The target is the KANL3/Tex30 alpha/beta hydrolase-like domain-containing protein from Mycobacteriales.

Target sequence: MRYNLPYRRRRPTGPPSGSAATDRAGIVEAITVCRDLAPGPLIAGGHSYGGRQTSMVVAAGEAPVDVLTLFSYPLHPPGKPERLRTEHLPDITVPTVFTHGTSDPFGTPDELRTAAALIGGTTAVVEIASARHDLRSKTLNVPALAVDAALQLLGRE

Starting nanobody, numbered sequentially along its chain: QWQLVESGGGLVQAGGSLRLSCTASGFTYRIYLMGWYRQTAGNEREWVAFIFDDGGTYYADSVKGRFTISRDNAKNTVYLQMNSLKPEDTAVYYCAAKDLDVTQYLGFRRYWGQGTPVTVSS

This is the structural model for those sequences.
């Protein structure tokens, strides 16, 4: 009898390519499993690259979520503000939370507000003062702020 | 209280043109974004075009080059000029607005008009 372990997902090791499509397929599978196993609202998202891939899954209608939560969304490469990663955002119709450092080189507060406005659903932007891409803060409980915003958006729906 | 009032829909032959308008009134906060979604029976609303209060525009790929969005800030009105219409453009077109509420989080609330039907006959 052959036995296949459900196994390790491939990780991208550089700029997205065909491996980004593989990562999105894994995200679809994970969301589908979570939806089937647990009742109640599903909050999905991620930090940086992983959050962006999740947002693309949601925009494509490939997996239903109740709230999308995006930490340090990589709006553009540092130093290339014209290279915006916003094309799919208007297709996101679910409540969406951005949690973003005001010193993040992947997007300024103003640039992020413009991107957040493109989201088709209700949005909240949680700005973390002086935080960079890693969202470290000495004075703020960043995970709690993000959860609070997600629950507020969920209660408005 | 707030309102979004759409007009300009109707029946048109393929290849023809229509101009939609939407006037916003009664909003407490600045209207940051206005635009259009459309919906066909049995499907979710899909975005068509947006315009920011500073004039920046965005278009869905399916309408680029055929549709033009513009805004008259003095009238708080957005226009969608729809040229070279195709039967697949047949939908109910919804005006949408987002205001910017800064009271707790930077929150963008989405507002919908009642919709204006557009039918493109072949």
């Amino acid at each position: 009898m052959r036995y296949n372990l459900p196994y390790r997902r491939r990780r991208p090791t550089g700029p997205p390519s065909g491996s980004a499509a593989t990562d999105r397929a894994g995200i679809v599978e994970a969301i589908t499993v979570c939806r089937d196993l647990a009742p109640g609202p599903l909050i999905a998202g991620g930090h940086s690259y992983g959050g962006r891939q999740t947002s693309m899954v949601v925009a494509a209608g490939e997996a239903p979520v109740d709230v999308l939560t995006l930490f340090s969304y990589p709006l553009h490469p540092p130093g290339k503000p014209e290279r915006l990663r916003t094309e799919h955002l208007p297709d996101i119709t679910v409540p969406t939370v951005f949690t973003h450092g005001t010193s993040d080189p992947f997007g300024t507060p103003d640039e992020l507000r413009t991107a957040a406005a493109l989201i088709g659903g209700t949005t909240a932007v949680v700005e973390i003062a002086s935080a960079r891409h890693d969202l470290r803060s000495k004075t703020l409980n960043v995970p709690a702020l993000a959860v609070d915003a997600a629950l507020q958006l969920l209660g408005r729906e | 209280q707030w309102q979004l009032v759409e007009s300009g829909g109707g029946l048109v032959q393929a290849g023809g043109s229509l101009r939609l308008s939407c006037t916003a009134s009664g909003f407490t906060y600045r209207i940051y974004l206005m635009g259009w979604y459309r919906q066909t029976a049995g499907n979710e609303r899909e975005w068509v075009a947006f315009i920011f209060d500073d004039g920046g525009t965005y278009y869905a790929d399916s309408v680029k080059g055929r549709f033009t969005i513009s805004r008259d800030n003095a009238k708080n009105t957005v226009y969608l000029q729809m040229n070279s219409l195709k039967p697949e453009d047949t939908a109910v077109y919804y005006c949408a607005a987002k205001d910017l509420d800064v009271t707790q989080y930077l929150g963008f609330r989405r507002y919908w008009g009642q919709g204006t039907p557009v039918t493109v006959s072949s």

Every structure and effect described here comes from a computed prediction of the interface, not from measurement.

## Variant 1: Y105F

Replacing Y with F at binder position 105 gives weaker computed binding than the starting design, which remains the baseline. Y105, in CDR3, rests against target V126, A149 and Q152. With F, the nanobody cannot be placed on the target with confidence. Only a hydroxyl is removed, and the original packing contacts do not explain why that matters.

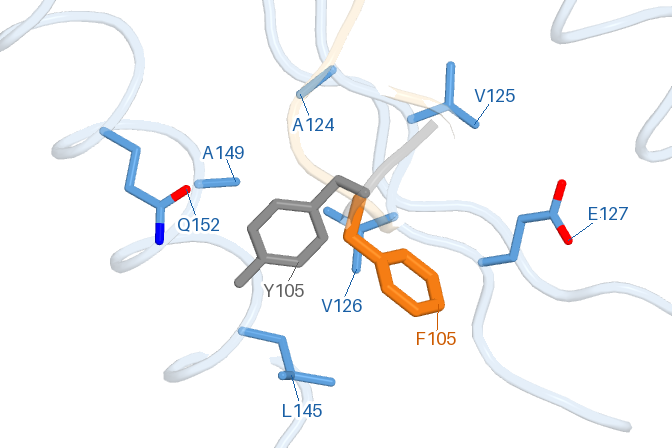
Y to F at binder position 105, with the old side chain gray, the new one orange and target residues, including V126, A149 and Q152, blue. Only one of the repeated predictions is pictured each time, with dashes for its possible hydrogen bonds; the text goes by what most predictions agree on, which may be fewer bonds.

## Variant 2: R109L

Built with R to L at position 109, this variant is the stronger predicted binder and becomes the baseline. R109, in CDR3, has no stable partner, whereas L109 lies against target R156. That arginine also gains a salt bridge with binder D101 and a hydrogen bond from binder T103. Elsewhere, binder F108 adds a hydrogen bond to target T123, binder K98 and R110 lose some packing, and binder D61 no longer sits near the like charge of target E87. Removing a positive charge near R156 plausibly lets the loop settle around it.

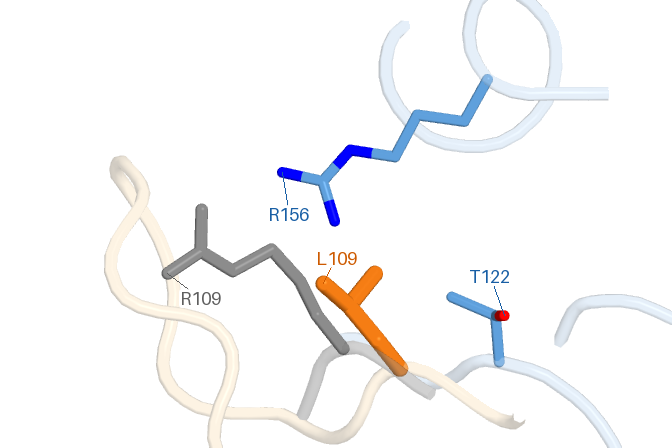
R to L at binder position 109, with target T122 and R156.

## Variant 3: Q104R

Against the baseline, Q to R at position 104 ties on predicted affinity, so Q stays. This CDR3 glutamine only grazes target D148 and Q152. Arginine forms a salt bridge with D148, and binder T103 gains a hydrogen bond to Q152. The new pairings may only just repay the cost of shedding water and ordering a long side chain.

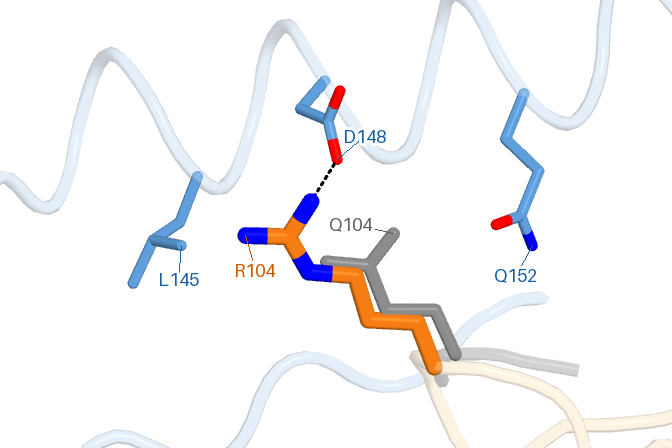
Q to R at binder position 104, with target L145, D148 and Q152.

## Variant 4: Y32W

Following Y to W at position 32, the modelled complex is far less stable, and the replacement is dropped. Y32, in CDR1, sits against A117 on a target helix. The tryptophan variant has no reliable bound arrangement. Its larger double ring may not fit so close to the helix.

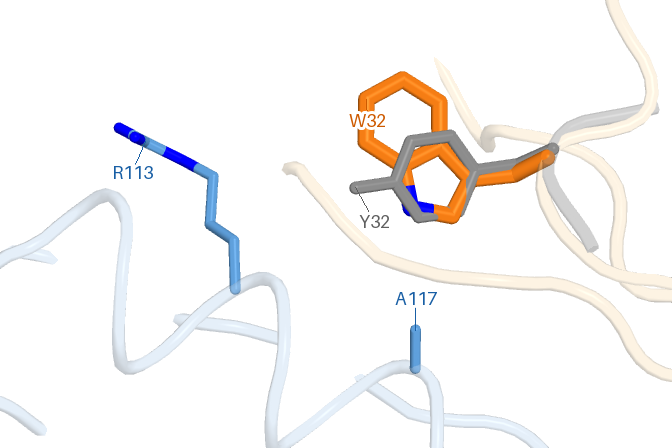
Y to W at binder position 32, with target R113 and A117.

## Variant 5: F108L

With F to L at position 108, predicted binding falls far below the baseline, which keeps F. This CDR3 residue covers target R113, A116 and A117, while its backbone pairs with that of target T123 in a strand. No dependable placement emerges with leucine. Since leucine is also nonpolar, the ring's size or flatness probably matters.

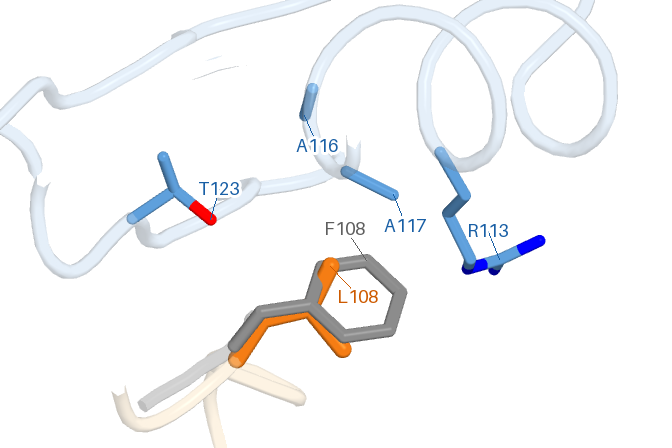
F to L at binder position 108, with target R113, A116, A117 and T123.

## Variant 6: Y105M

For Y to M at position 105, computed binding is much weaker, and Y is retained. In the current baseline, Y105 contacts target V126 and A149 and hydrogen-bonds to target D148. Methionine leaves the binding geometry uncertain. Its flexible, unbranched chain may supply too little defined shape for this patch.

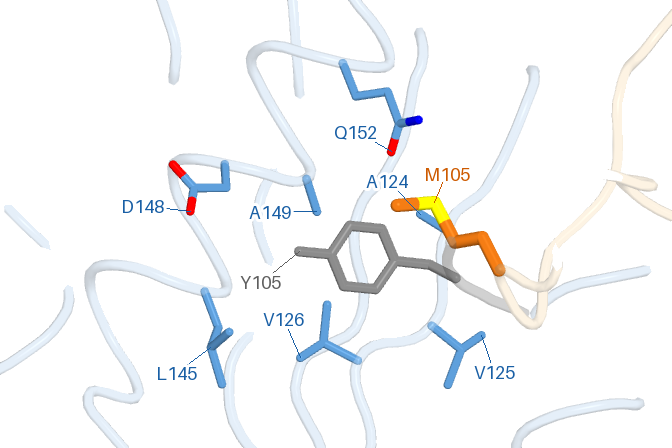
Y to M at binder position 105, with target residues including V126, D148 and A149.

## Variant 7: F108I

The variant carrying F to I at position 108 is predicted to be by far the weaker binder and is set aside. F108 links the target helix at R113, A116 and A117 to the strand at T123, but isoleucine yields no trustworthy complex. As with leucine, a branched aliphatic group seems a poor substitute for a broad ring.

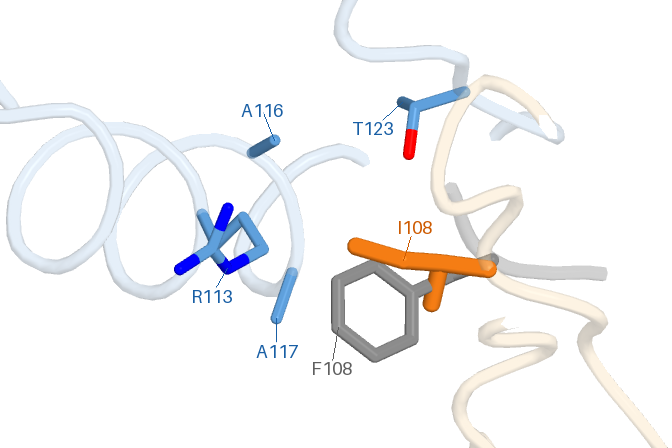
F to I at binder position 108, with target R113, A116, A117 and T123.

## Variant 8: F108P

Against the baseline, F to P at position 108 loses heavily on predicted affinity, so F remains. The variant cannot be positioned confidently. Proline removes the ring that meets the target helix, restricts the backbone and has no amide hydrogen to donate. It could therefore disturb both the packing and the backbone pairing with target T123.

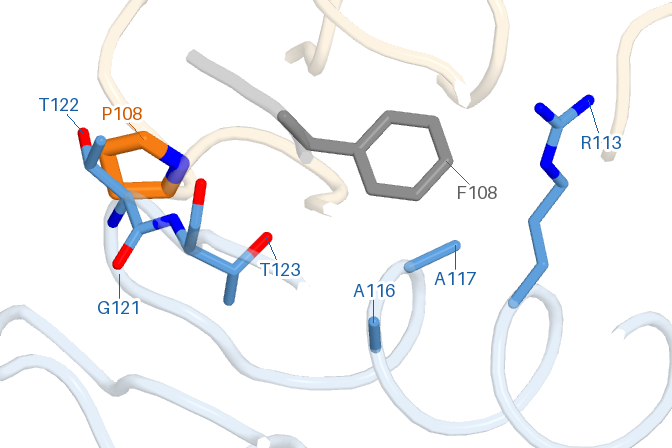
F to P at binder position 108, laid onto the earlier design's pose, with target residues including R113, A117 and T123.

## Variant 9: G107I

After G to I at position 107, the modelled complex is more stable, and this variant becomes the baseline. G107, in CDR3, only brushes target T123, A124 and V125, while isoleucine reaches target R156. Binder L106 gains packing with target V125, as does binder R110 with target G120, although the hydrogen bonds that T103 and F108 acquired in variant 2 disappear. Added nonpolar contact and a stiffer backbone plausibly outweigh those losses.

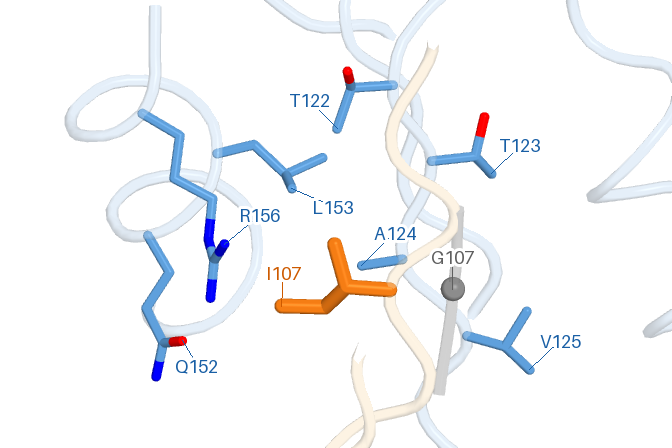
G to I at binder position 107, with target residues including T123, A124, V125 and R156.

## Variant 10: Y32S

With Y to S at position 32, predicted binding underperforms the baseline, and serine is not kept. The tyrosine's contact with target A117 goes, and serine finds no lasting partner. Binder K98 trades its hydrogen bond to the A117 backbone for packing there and a hydrogen bond to target T123. A small polar residue may support the surrounding loops less well.

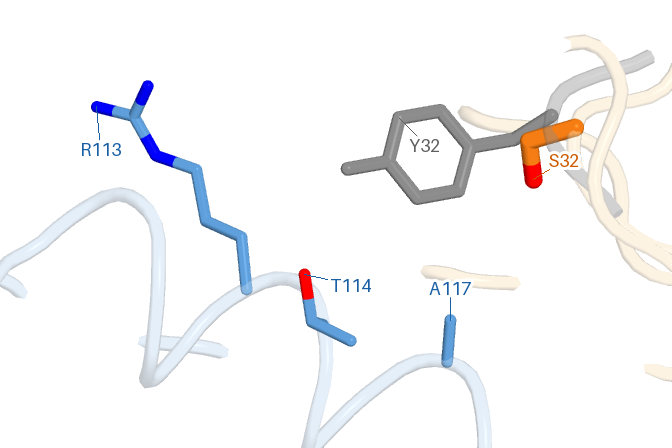
Y to S at binder position 32, with target R113, T114 and A117.

## Variant 11: D101G

Computed binding is much weaker for D to G at position 101, so the baseline stands. This CDR3 aspartate forms a salt bridge with target R156, and glycine makes no consistent contact. New contacts from binder K98 to target T123 and from binder I107 to target A124 do not compensate. Glycine both removes the bridge and frees the backbone, so the bridge cannot be singled out; a looser loop may be responsible.

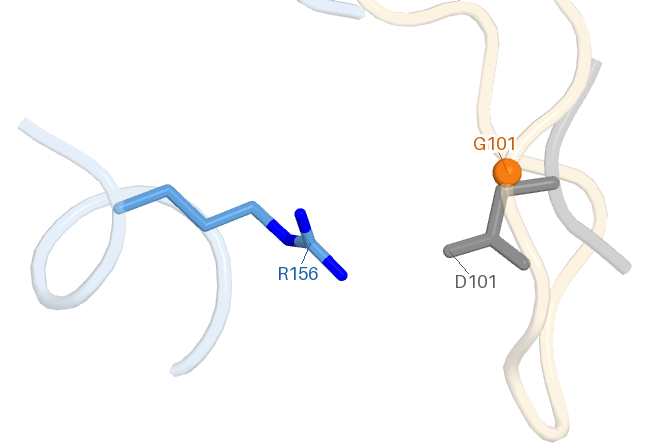
D to G at binder position 101, with target R156.

## Variant 12: R110L

Made with R to L at position 110, this variant is the weaker predicted binder and is discarded. R110, in CDR3, lies over target G120 and G121 and hydrogen-bonds to the G120 backbone. Leucine preserves the packing but loses the bond. Glycines leave their backbone accessible, so this target loop probably suits a side chain that can donate a hydrogen bond.

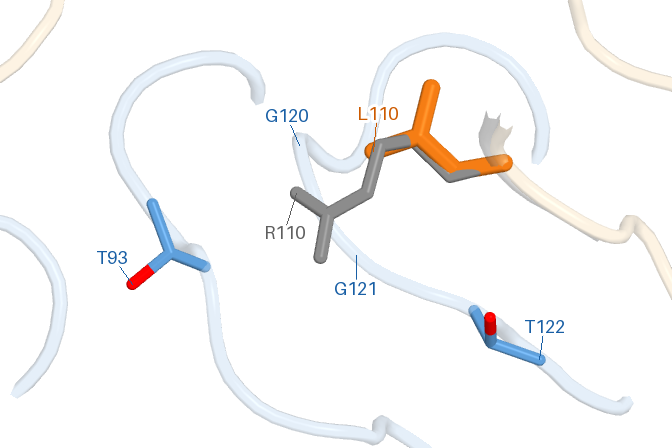
R to L at binder position 110, with target T93, G120, G121 and T122.

## Variant 13: D101K

Against the baseline, D to K at position 101 wins on predicted affinity and is carried forward. The salt bridge to target R156 disappears, lysine has no regular target contact, and binder F108 loses its packing with target R113. These contacts do not explain the gain. They do show that the bridge is dispensable in the model, which makes backbone flexibility the likelier reading of the glycine result.

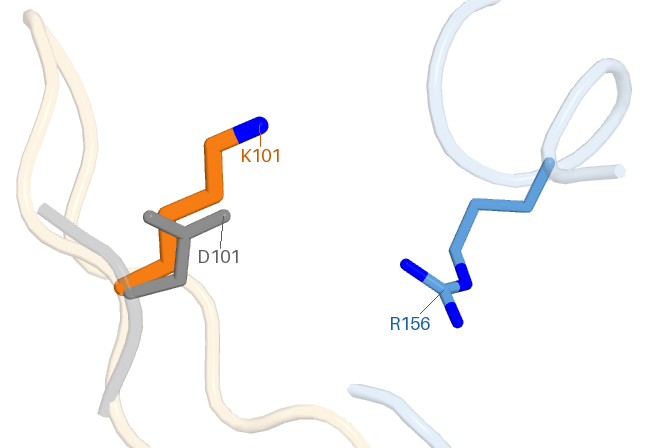
D to K at binder position 101, with target R156.

## Variant 14: Y32V

Following Y to V at position 32, the complex is predicted to be more stable, and valine joins the baseline. Unlike tyrosine, which touches target A117, valine has no persistent target contact. However, binder K98 now packs against A117, and binder F108 regains target R113. Serine also brings the K98 packing, so that alone is insufficient. A compact nonpolar residue may help seat CDR3, where tryptophan is too bulky and serine too small or polar.

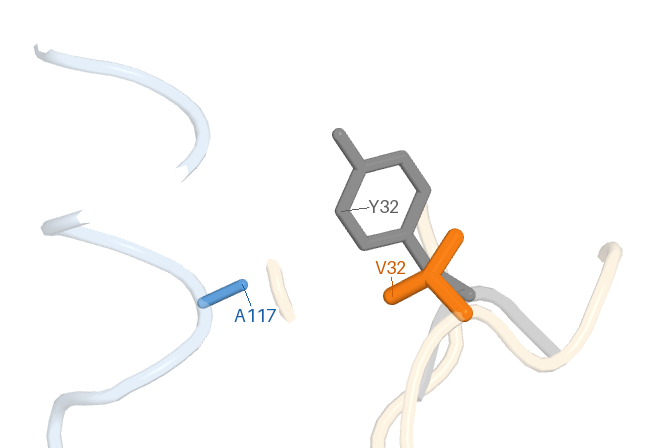
Y to V at binder position 32, with target A117.

## Variant 15: Y105I

With Y to I at position 105, predicted binding roughly parallels the baseline, which keeps Y. Isoleucine holds on to target V126 but gives up the packing with A149 and the hydrogen bonds to D148 and the L145 backbone. Binder F108 gains packing with target T123, while binder K98 loses its packing with target A117. Tyrosine's hydrogen bonds thus appear optional here. Why I is tolerated when F and M are not is unclear from the contacts, and each is tested on a different baseline.

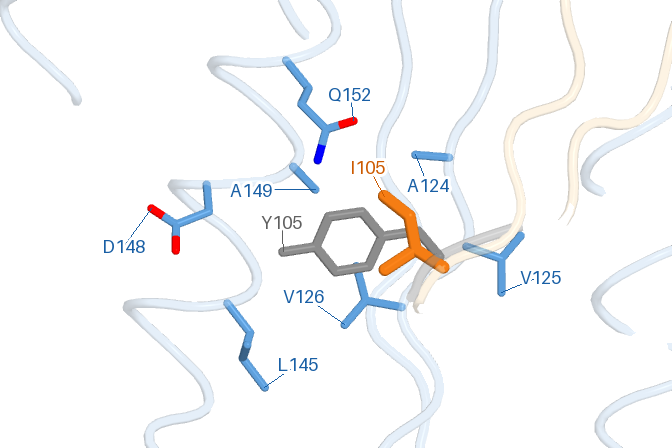
Y to I at binder position 105, with target residues including V126, L145, D148 and A149.

## Variant 16: F50M

For F to M at position 50, computed binding is essentially unaltered, and F stays. F50, in CDR2, spans target P90 and L118. Methionine keeps only P90, and binder L33 loses contact with target A117. This nonpolar patch seems to accept a less complete fit from another hydrophobic side chain.

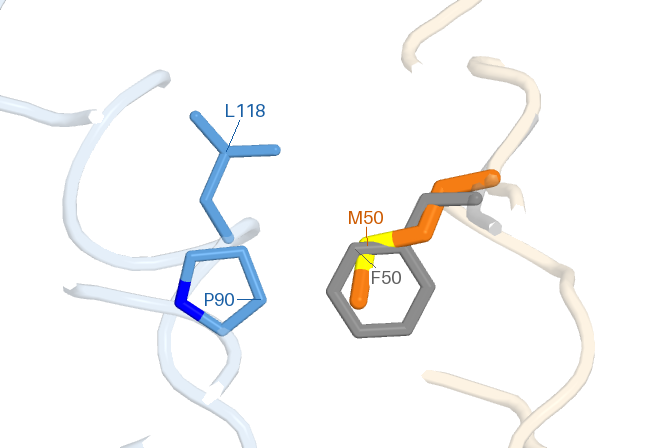
F to M at binder position 50, with target P90 and L118.

## Variant 17: F108H

The variant with F to H at position 108 is expected to bind more weakly than the baseline and is not adopted. Histidine retains the contacts with target A116 and A117 and the backbone pairing with T123, but loses R113. A flat ring apparently preserves a binding arrangement that L, I and P do not, though on a later baseline. Being smaller and more polar than phenylalanine, histidine may lie less well against the arginine.

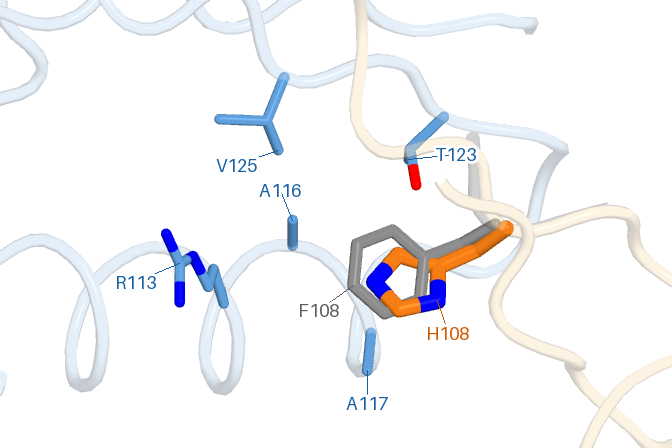
F to H at binder position 108, with target residues including R113, A116, A117 and T123.

## Variant 18: F52L

Against the baseline, F to L at position 52 is about level on predicted affinity, so F is retained. This CDR2 ring rests on target T114, A117 and L118, which leucine only skims. Meanwhile, binder L33, I107 and F108 gain packing with target L118, A124 and T123, respectively. Those adjustments may offset the smaller side chain.

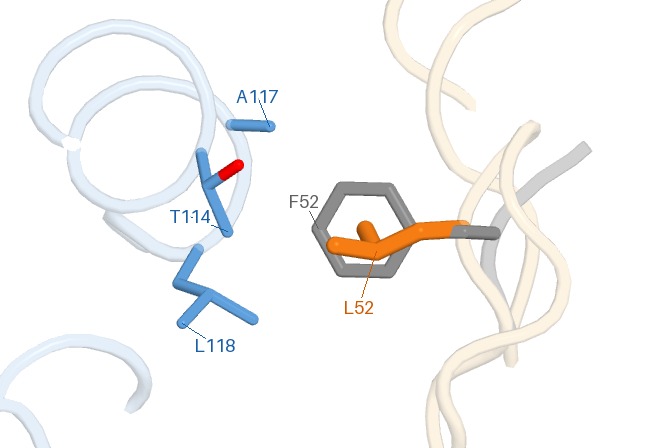
F to L at binder position 52, with target T114, A117 and L118.

## What this target wants from a binder

The best design is variant 14, which carries Y to V at position 32, D to K at position 101, G to I at position 107 and R to L at position 109. Its predicted binding is far better than that of the start, and its interface is modelled with confidence.

Final sequence: QWQLVESGGGLVQAGGSLRLSCTASGFTYRIVLMGWYRQTAGNEREWVAFIFDDGGTYYADSVKGRFTISRDNAKNTVYLQMNSLKPEDTAVYYCAAKDLKVTQYLIFLRYWGQGTPVTVSS

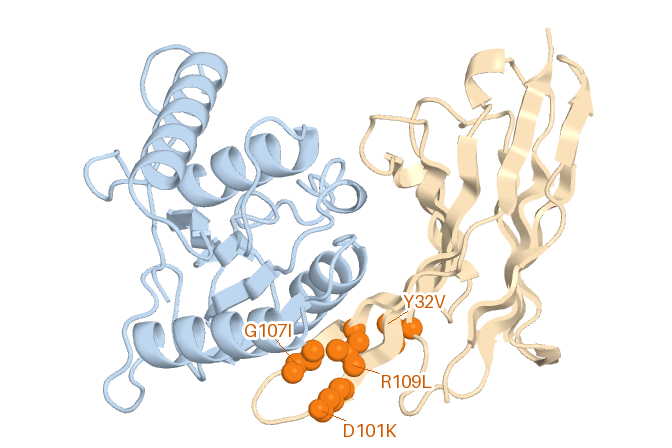
The whole final complex, with the target pale blue, the binder pale orange and the side chains that differ from the start as orange spheres.

The predictions favor a CDR3 that pairs with the target strand, backbone to backbone, through binder L106 and F108 opposite target V125 and T123. Position 108 does best with phenylalanine covering the adjacent helix. Binder K98 and R110 hydrogen-bond to the target backbone between A116 and G121, and arginine is preferred to leucine at 110, while 98 is untested. Tyrosine suits position 105 against target V126, with isoleucine comparable in the final background.

The predictions also favor nonpolar side chains near target R156: leucine at binder position 109 and isoleucine at 107, although only L109 keeps a steady contact in the final model. Valine at 32 and lysine at 101 seem to help indirectly. Around target P90 and L118, binder W47, F50, F52 and Y58 supply a hydrophobic surface that tolerates methionine at 50 or leucine at 52.

The replacements to avoid, by these predictions, are L, I, P or H at 108, W or S at 32, G at 101 and L at 110, along with F or M at 105 in the backgrounds tested. Salt bridges alone are a poor guide here: adding one at 104 leaves computed binding about the same, and the best residue tried at 101 forms none.